# An antibody Fv against a Spirulina NfeD-like domain

The target was the NfeD-like C-terminal domain-containing protein from Spirulina: MFNRNRQPSPRQFLNPWQGIATVYQTIHPNHPGRIYFQDSYWKAIAQNNQTIPSGATVEVLGRQGIELIVRQR

The starting Fv, numbered sequentially along each chain: VH: QVQLVQSGGGLVKPGGSLRLSCAASGFTIIGSRLSWIRQAPGKGLEWVSDIQGSDGETEYADFVKGRLTISRDNVKNSMYLHMNSLRVEDTAVYYCARDKLGYFVWGQGTLVTVSA VL: EIVMTQSPGTLSLSPGETATLSCRASQMATTIFLAWYQQRRGQAPRLLIYGASNRYTDTPDRFRGSGSGTDFILTISRLEPEDFAVYYCQYVKNAITTFGQGTKLEIK

Predicted starting complex, target first:
């Protein structure tokens, strides 16, 4: 059984893939849409693989390859 | 300072070809979406096409029918409109524009005249 | 395909008056994608209002955008001579851009 020591606080890196964005092109199940985030456009997929319509506000949760992972608010 | 500087217009006969250029400065086109919009003399604004800088993904208005094609060069930070099989009704001022969530900031425009 | 219909086609007014320009969408439109442009004779269009009601940089405060759903209004108070121009509304639906046909604001 491994002992899980508390590590010294790791340096926090800013995660540029967190924040609020607007859906520009609708996100469909199994088909990326496009969001406007941090003054740029990104391909995006829904965390729950559900449709998120253009105009919706989403939360950016992270990046997977060239796509951002989002959740509708 | 953000600028879009256009070139490449002129007079061409029906059936001819032309390439319009739009050079961007003050921002990189990689994260941007850039558009072409045209305006025939005395007429309204007509969206033609756009391109996503990052992956080259494009959209075209239905009337284009493959005769006008958009491209970009991320190294030169520029966008192009390749015009083929031109018709008299393609006579217009052609604007390039930077798309910020659907809002356009416009270049100065370039005139294309298609005339026998 | 969403259609943006502007009215009136031409509006004749005097300096100092208030102009009311209408833009109607054929479907429900999300305010975030609605914009207004001014085009003076011989010039490129200029962004005035974005997100239906937000003035763009250097847009005078006499320009006011309002509306939601299918009906959007541009109000220009205390008209100045330079305000006599053509005005376009614009909507983006799922990355497809549509312009209204324009309203010409001309001096009476």
């Amino acid at each position: 059984m491994f002992n899980r020591n508390r590590q010294p606080s790791p340096r926090q890196f800013l995660n540029p893939w967190q924040g609020i964005a607007t859906v520009y092109q609708t996100i469909h199940p199994n088909h990326p849409g496009r969001i406007y985030f941090q003054d740029s456009y990104w391909k995006a997929i829904a965390q729950n693989n559900q449709t998120i319509p253009s105009g919706a506000t989403v939360e950016v949760l992270g990046r997977q390859g060239i796509e951002l992972i989002v959740r509708q608010r | 300072q953000v600028q879009l500087v256009q070139s490449g217009g002129g007079l061409v006969k029906p059936g001819g070809s032309l390439r319009l250029s739009c050079a961007a400065s003050g921002f990189t086109i990689i994260g941007s979406r850039l558009s072409w919009i045209r305006q025939a003399p005395g007429k309204g604004l007509e969206w033609v096409s756009d391109i996503q800088g990052s992956d080259g993904e494009t959209e075209y208005a239905d009337f284009v029918k493959g005769r006008l094609t958009i491209s970009r060069d991320n190294v030169k930070n520029s966008m192009y409109l390749h015009m083929n099989s031109l018709r008299v009704e393609d006579t217009a001022v052609y604007y390039c524009a930077r798309d910020k969530l659907g809002y356009f900031v416009w270049g100065q425009g370039t005139l294309v005249t298609v005339s026998a | 395909e969403i259609v943006m219909t502007q009215s009136p086609g031409t509006l004749s007014l005097s300096p100092g008056e208030t102009a009311t320009l209408s833009c109607r969408a054929s479907q429900m439109a999300t305010t975030i994608f609605l914009a207004w442009y001014q085009q003076r004779r011989g010039q490129a269009p200029r962004l005035l209002i974005y997100g239906a009601s937000n003035r763009y940089t250097d847009t005078p405060d006499r320009f006011r955008g309002s509306g939601s759903g299918t009906d959007f209004i541009l109000t220009i108070s205390r008209l100045e001579p330079e305000d006599f121009a053509v005005y376009y509304c614009q909507y983006v639906k799922n990355a497809i851009t549509t312009f209204g046909q324009g309203t010409k604001l001309e001096i009476k």

Every structure and outcome here is a model's prediction, not a laboratory measurement.

## CDR-H2 and CDR-L3

Round 1 swapped in heavy-chain Glu57→Trp and light-chain Ala95→Phe, and predicted binding ended up far weaker. Glu57 had formed a salt bridge with target Arg34, while Ala95 rested against target Tyr24 and Gln25. The variant could not be placed reliably, so lost charge and added bulk were only suspects.

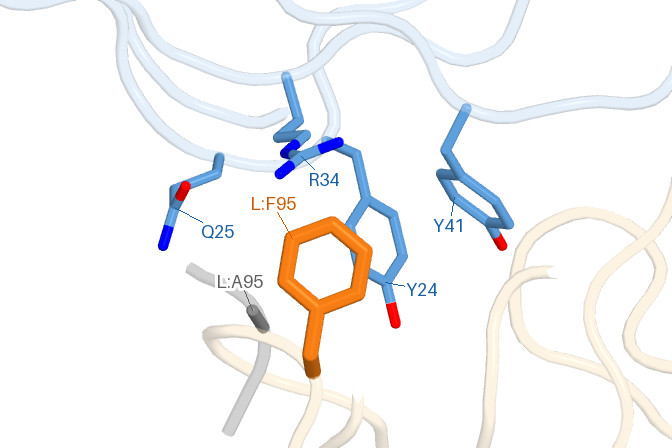
Light-chain Ala95→Phe with target Tyr24, Gln25, Arg34 and Tyr41 (old side chain gray, new orange, target blue). Throughout, dashed lines are the polar contacts of just the one model drawn; the discussion ignores those that don't recur across predictions.

With heavy-chain Asp55→Glu and light-chain Asn94→Leu in round 2, modelled association deteriorated sharply. Asp55 had paired with target Arg34 and Lys43. Asn94 had hydrogen-bonded to target Thr26, which leucine's side chain cannot do. Again, no dependable pose emerged.

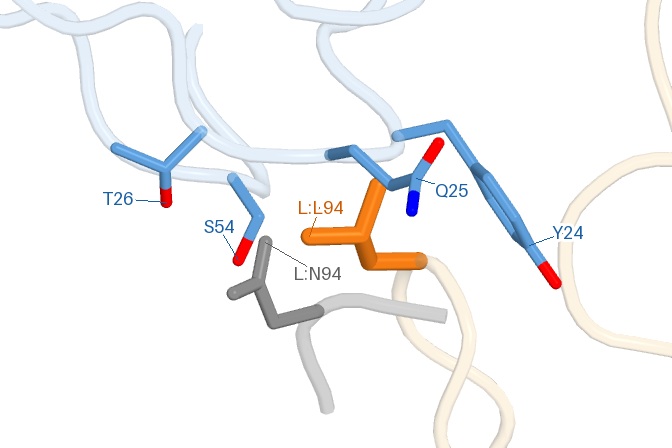
Light-chain Asn94→Leu, laid onto the earlier design's pose, with target Tyr24, Gln25, Thr26 and Ser54.

Carrying heavy-chain Ser54→Gln and Lys100→Val plus light-chain Ala95→Gln, round 3 was predicted to fall far behind the incumbent, the best design so far. Val100 touched target Tyr36 but gave up lysine's salt bridge to target Asp39, a plausible cost. Gln54 only grazed the target, and Gln95 kept alanine's contacts.

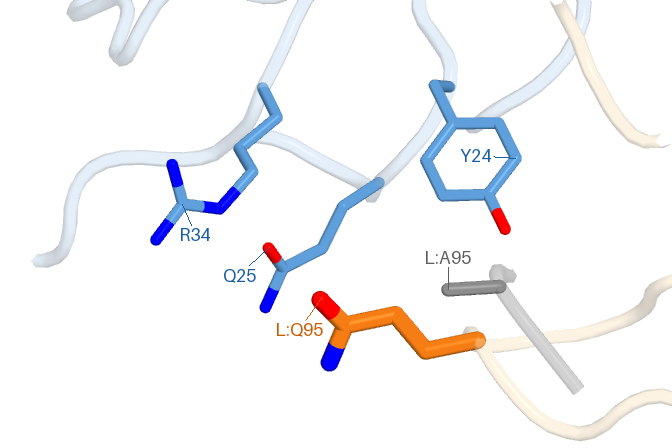
Light-chain Ala95→Gln with target Tyr24, Gln25 and Arg34.

## CDR-H3 and the surrounding loops

Round 4 brought in heavy-chain Glu59→Ala and Leu101→Tyr, giving a weaker predicted binder. Position 59 lost a faint contact with target Gln25. Tyr101 hydrogen-bonded to target Asp39 but abandoned leucine's contacts with target Thr22 and Tyr41. Heavy-chain Gly31 also lost its backbone bond to that tyrosine, suggesting the larger ring shifted the fit.

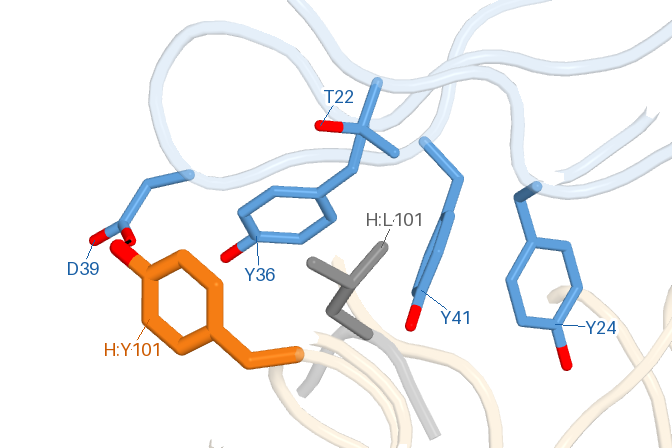
Heavy-chain Leu101→Tyr with target Thr22, Tyr24, Tyr36, Asp39 and Tyr41.

With heavy-chain Gln52→Asp and light-chain Thr30→Asn in round 5, computed association held about level. Asp52 traded contact with target Tyr41 for a salt bridge to target Arg34, and Asn30 bonded to the backbone of target Gly55. Losses elsewhere may have offset these gains. The starting design remained the incumbent.

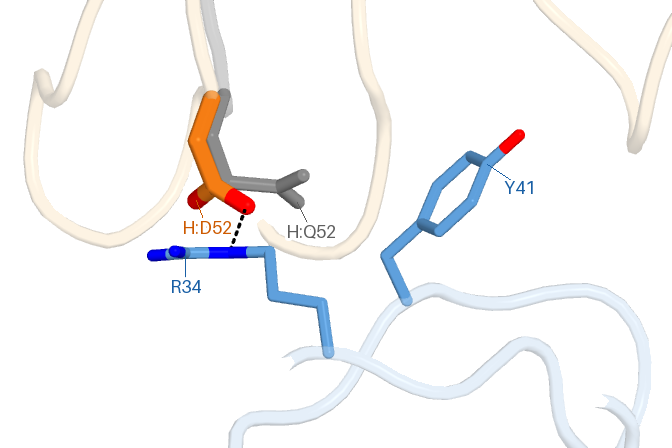
Heavy-chain Gln52→Asp with target Arg34 and Tyr41.

Round 6, containing heavy-chain Asp55→Asn and Arg98→Ile, was expected to underperform the incumbent badly. Both substitutions removed charges used in salt bridges: Asp55's with target Arg34 and Lys43, and Arg98's with target Asp39. The model settled on no trustworthy arrangement.

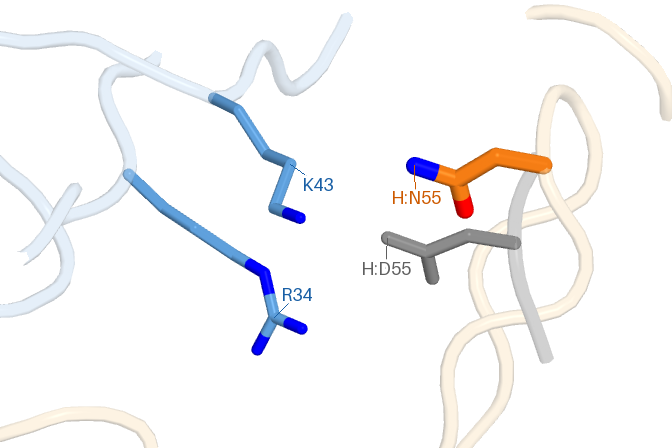
Heavy-chain Asp55→Asn with target Arg34 and Lys43.

Swapping in heavy-chain Gln52→Asp and Asp99→Arg in round 7 produced a stronger predicted binder and a new incumbent. Asp52 again paired with target Arg34. Arg99 lost aspartate's hydrogen bond to target Tyr41 but kept the one to Tyr24 and lay along both rings, as a long, flat-tipped side chain can. Since Asp52 had appeared in a neutral round, Arg99 was the likelier contributor, though it was never tested alone.

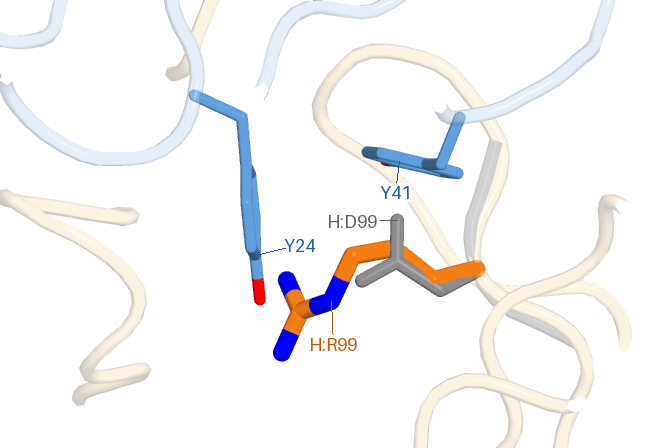
Heavy-chain Asp99→Arg with target Tyr24 and Tyr41, the old binder laid onto the new pose.

## Around target Tyr24 and Thr26

With heavy-chain Asp50→Ile and light-chain Asn94→Ser in round 8, predicted association deteriorated. Ile50 could not replace aspartate's hydrogen bond to target Tyr24. The shorter Ser94 bonded to target Gln25 instead of Thr26 and Ser54, apparently a poor exchange.

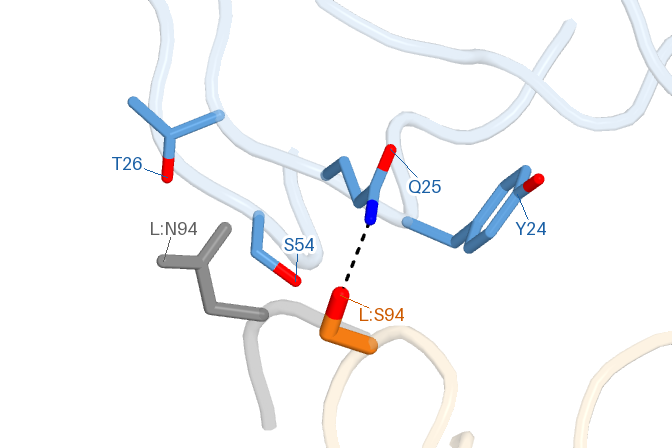
Light-chain Asn94→Ser with target Tyr24, Gln25, Thr26 and Ser54.

Round 9, combining heavy-chain Ile30→Leu, Arg33→Tyr and Leu101→Phe, trailed far behind in modelled binding. Leu30 lost marginal contacts with the target's N-terminus, and Phe101 kept leucine's partners. Tyr33 removed a positive charge near target Arg34 but lost arginine's hydrogen bond to target Tyr24. Heavy-chain Gly31 and Arg98 also lost their bonds, perhaps displaced by the new rings.

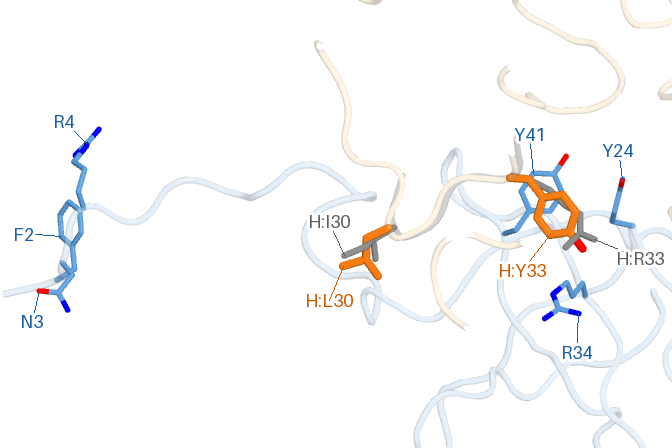
Heavy-chain Arg33→Tyr and Ile30→Leu with target Phe2, Asn3, Arg4, Tyr24, Arg34 and Tyr41.

Round 10 swapped in heavy-chain Arg98→Lys with light-chain Asn94→Asp and Ala95→Gly, and predicted binding strengthened. All three were carried forward. Asp94 preserved asparagine's bonds to target Thr26 and Ser54. Gly95 kept a backbone bond to target Tyr24 but shed alanine's packing, and Lys98 lost the salt bridge to target Asp39. These contacts did not explain the gain.

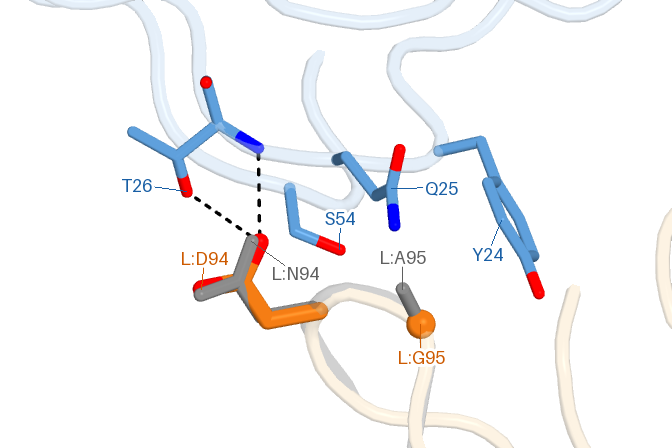
Light-chain Asn94→Asp and Ala95→Gly with target Tyr24, Gln25, Thr26 and Ser54.

## CDR-H1 and CDR-H3 at the target's tyrosines

With heavy-chain Arg33→Leu and light-chain Leu34→Phe in round 11, computed association improved, and this became the incumbent. Leu33 nestled against target Tyr24, Arg34 and Tyr41, giving up a hydrogen bond but probably relieving repulsion from Arg34. Heavy-chain Asp55 and Glu57 gained salt bridges to target Lys43. Light-chain position 34 had no consistent target contact before or after, though Phe34 could have helped indirectly.

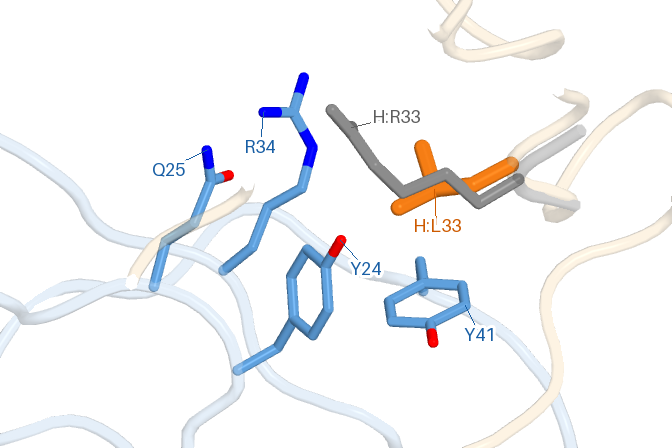
Heavy-chain Arg33→Leu with target Tyr24, Gln25, Arg34 and Tyr41.

Bearing heavy-chain Leu33→Thr and Glu59→Ile, round 12 was expected to underperform the incumbent. Of leucine's partners, the smaller Thr33 reached only target Tyr41. Ile59 forfeited glutamate's hydrogen bond to target Gln25. Either loss could have mattered.

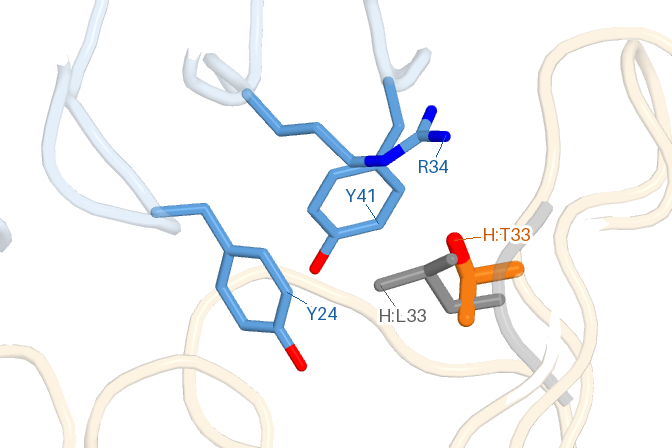
Heavy-chain Leu33→Thr with target Tyr24, Arg34 and Tyr41.

Round 13 swapped in heavy-chain Ser32→Glu, Leu33→Gln and Arg99→Asn, and ended up weaker in prediction. Glu32 stayed peripheral, and Gln33 retained only target Tyr41. Asn99 hydrogen-bonded to both target tyrosines without arginine's packing, hinting that covering the rings mattered. Heavy-chain Lys100 also lost its salt bridge.

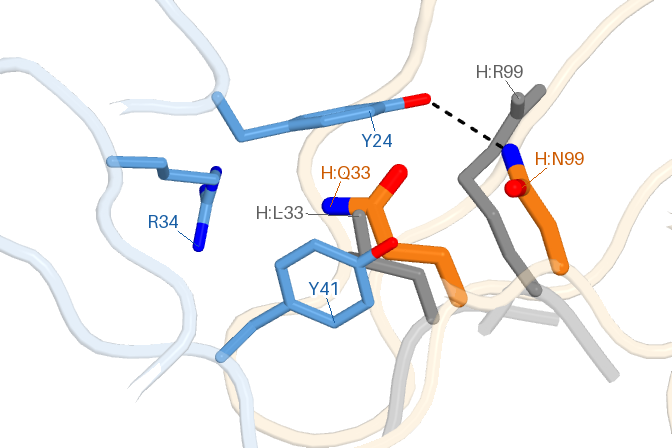
Heavy-chain Leu33→Gln and Arg99→Asn with target Tyr24, Arg34 and Tyr41.

With heavy-chain Arg99→Ser and Leu101→Ile in round 14, modelled association declined. Ile101 kept target Thr22 and Tyr36 and added Tyr24. Ser99, however, merely brushed target Tyr41, making the lost arginine the likelier cause.

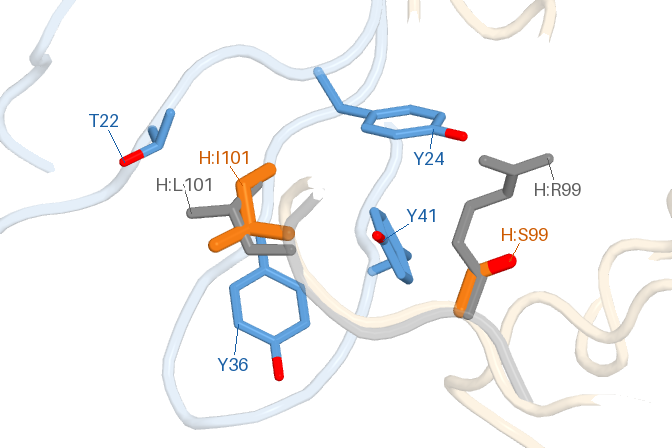
Heavy-chain Leu101→Ile and Arg99→Ser with target Thr22, Tyr24, Tyr36 and Tyr41.

Round 15, including heavy-chain Leu33→Lys with light-chain Asp94→Ala and Gly95→Val, was predicted to lag far behind. Lys33 hydrogen-bonded to target Tyr24 but restored a positive charge near target Arg34. Ala94 lost the bonds to target Thr26, Val95 added no firm contact, and heavy-chain Arg99 came away from Tyr24. The blame could not be divided.

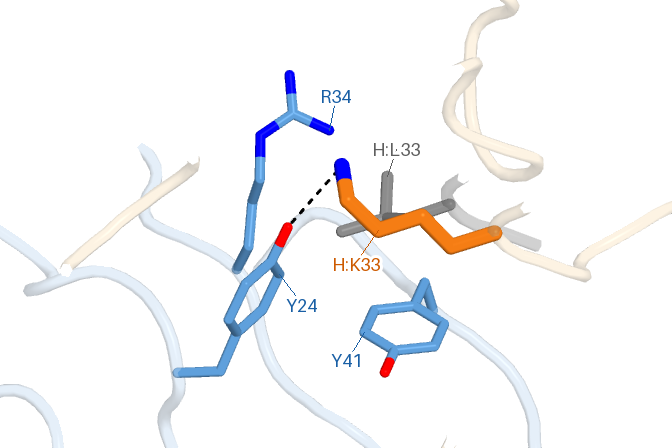
Heavy-chain Leu33→Lys with target Tyr24, Arg34 and Tyr41.

Swapping in heavy-chain Arg99→Met and light-chain Ile32→Tyr in round 16 gave a far weaker predicted binder. Tyr32 met target Thr22 as isoleucine had. Met99 kept target Tyr41 but lost both the packing and the hydrogen bond with Tyr24, suggesting that length alone could not replace arginine.

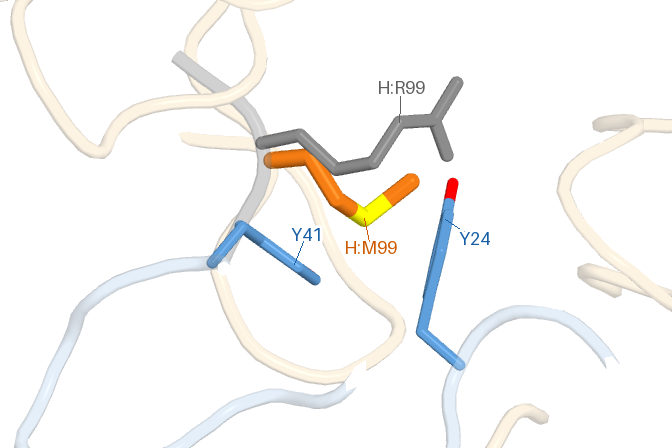
Heavy-chain Arg99→Met with target Tyr24 and Tyr41.

## The whole interface

The best design came from round 11, with a confidently modelled interface and far better predicted binding than the start. It carried heavy-chain Arg33→Leu, Gln52→Asp, Arg98→Lys and Asp99→Arg, plus light-chain Leu34→Phe, Asn94→Asp and Ala95→Gly.

Its sequence: VH: QVQLVQSGGGLVKPGGSLRLSCAASGFTIIGSLLSWIRQAPGKGLEWVSDIDGSDGETEYADFVKGRLTISRDNVKNSMYLHMNSLRVEDTAVYYCAKRKLGYFVWGQGTLVTVSA VL: EIVMTQSPGTLSLSPGETATLSCRASQMATTIFFAWYQQRRGQAPRLLIYGASNRYTDTPDRFRGSGSGTDFILTISRLEPEDFAVYYCQYVKDGITTFGQGTKLEIK

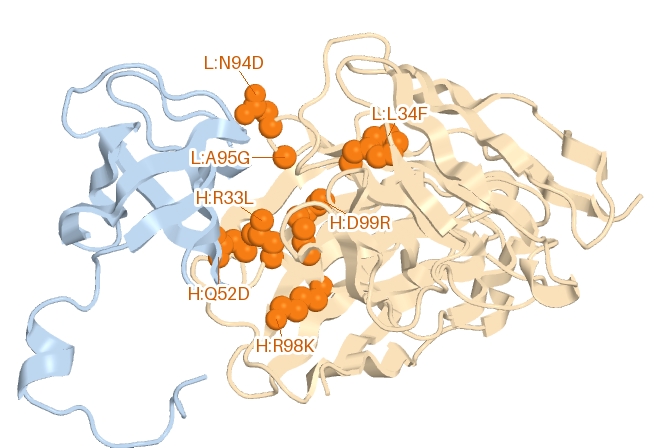
The final complex, with the target pale blue, the binder pale orange and side chains that differ from the start as orange spheres.

Substitutions always came in groups, so preferences at single positions are inferences. The predictions favored covering target Tyr24 and Tyr41 with leucine at heavy-chain 33 and arginine at heavy-chain 99, supported by heavy-chain Gly31's backbone bond and light-chain Phe33 and Val92. They favored acids at heavy-chain 52, 55 and 57 facing the target's Arg34–Lys43 patch, and heavy-chain Lys100 opposite target Asp39. Heavy-chain Leu101 suited target Thr22 and Tyr36. Target Gln25 and Thr26 were best served by hydrogen-bonding partners: heavy-chain Glu59, and Asp or Asn at light-chain 94.

The predictions argued against positive, polar or aromatic replacements for heavy-chain Leu33, shorter or nonpolar replacements for heavy-chain Arg99, rings at heavy-chain 101, disturbing heavy-chain Asp55 or Glu57, and anything larger than alanine at light-chain 95.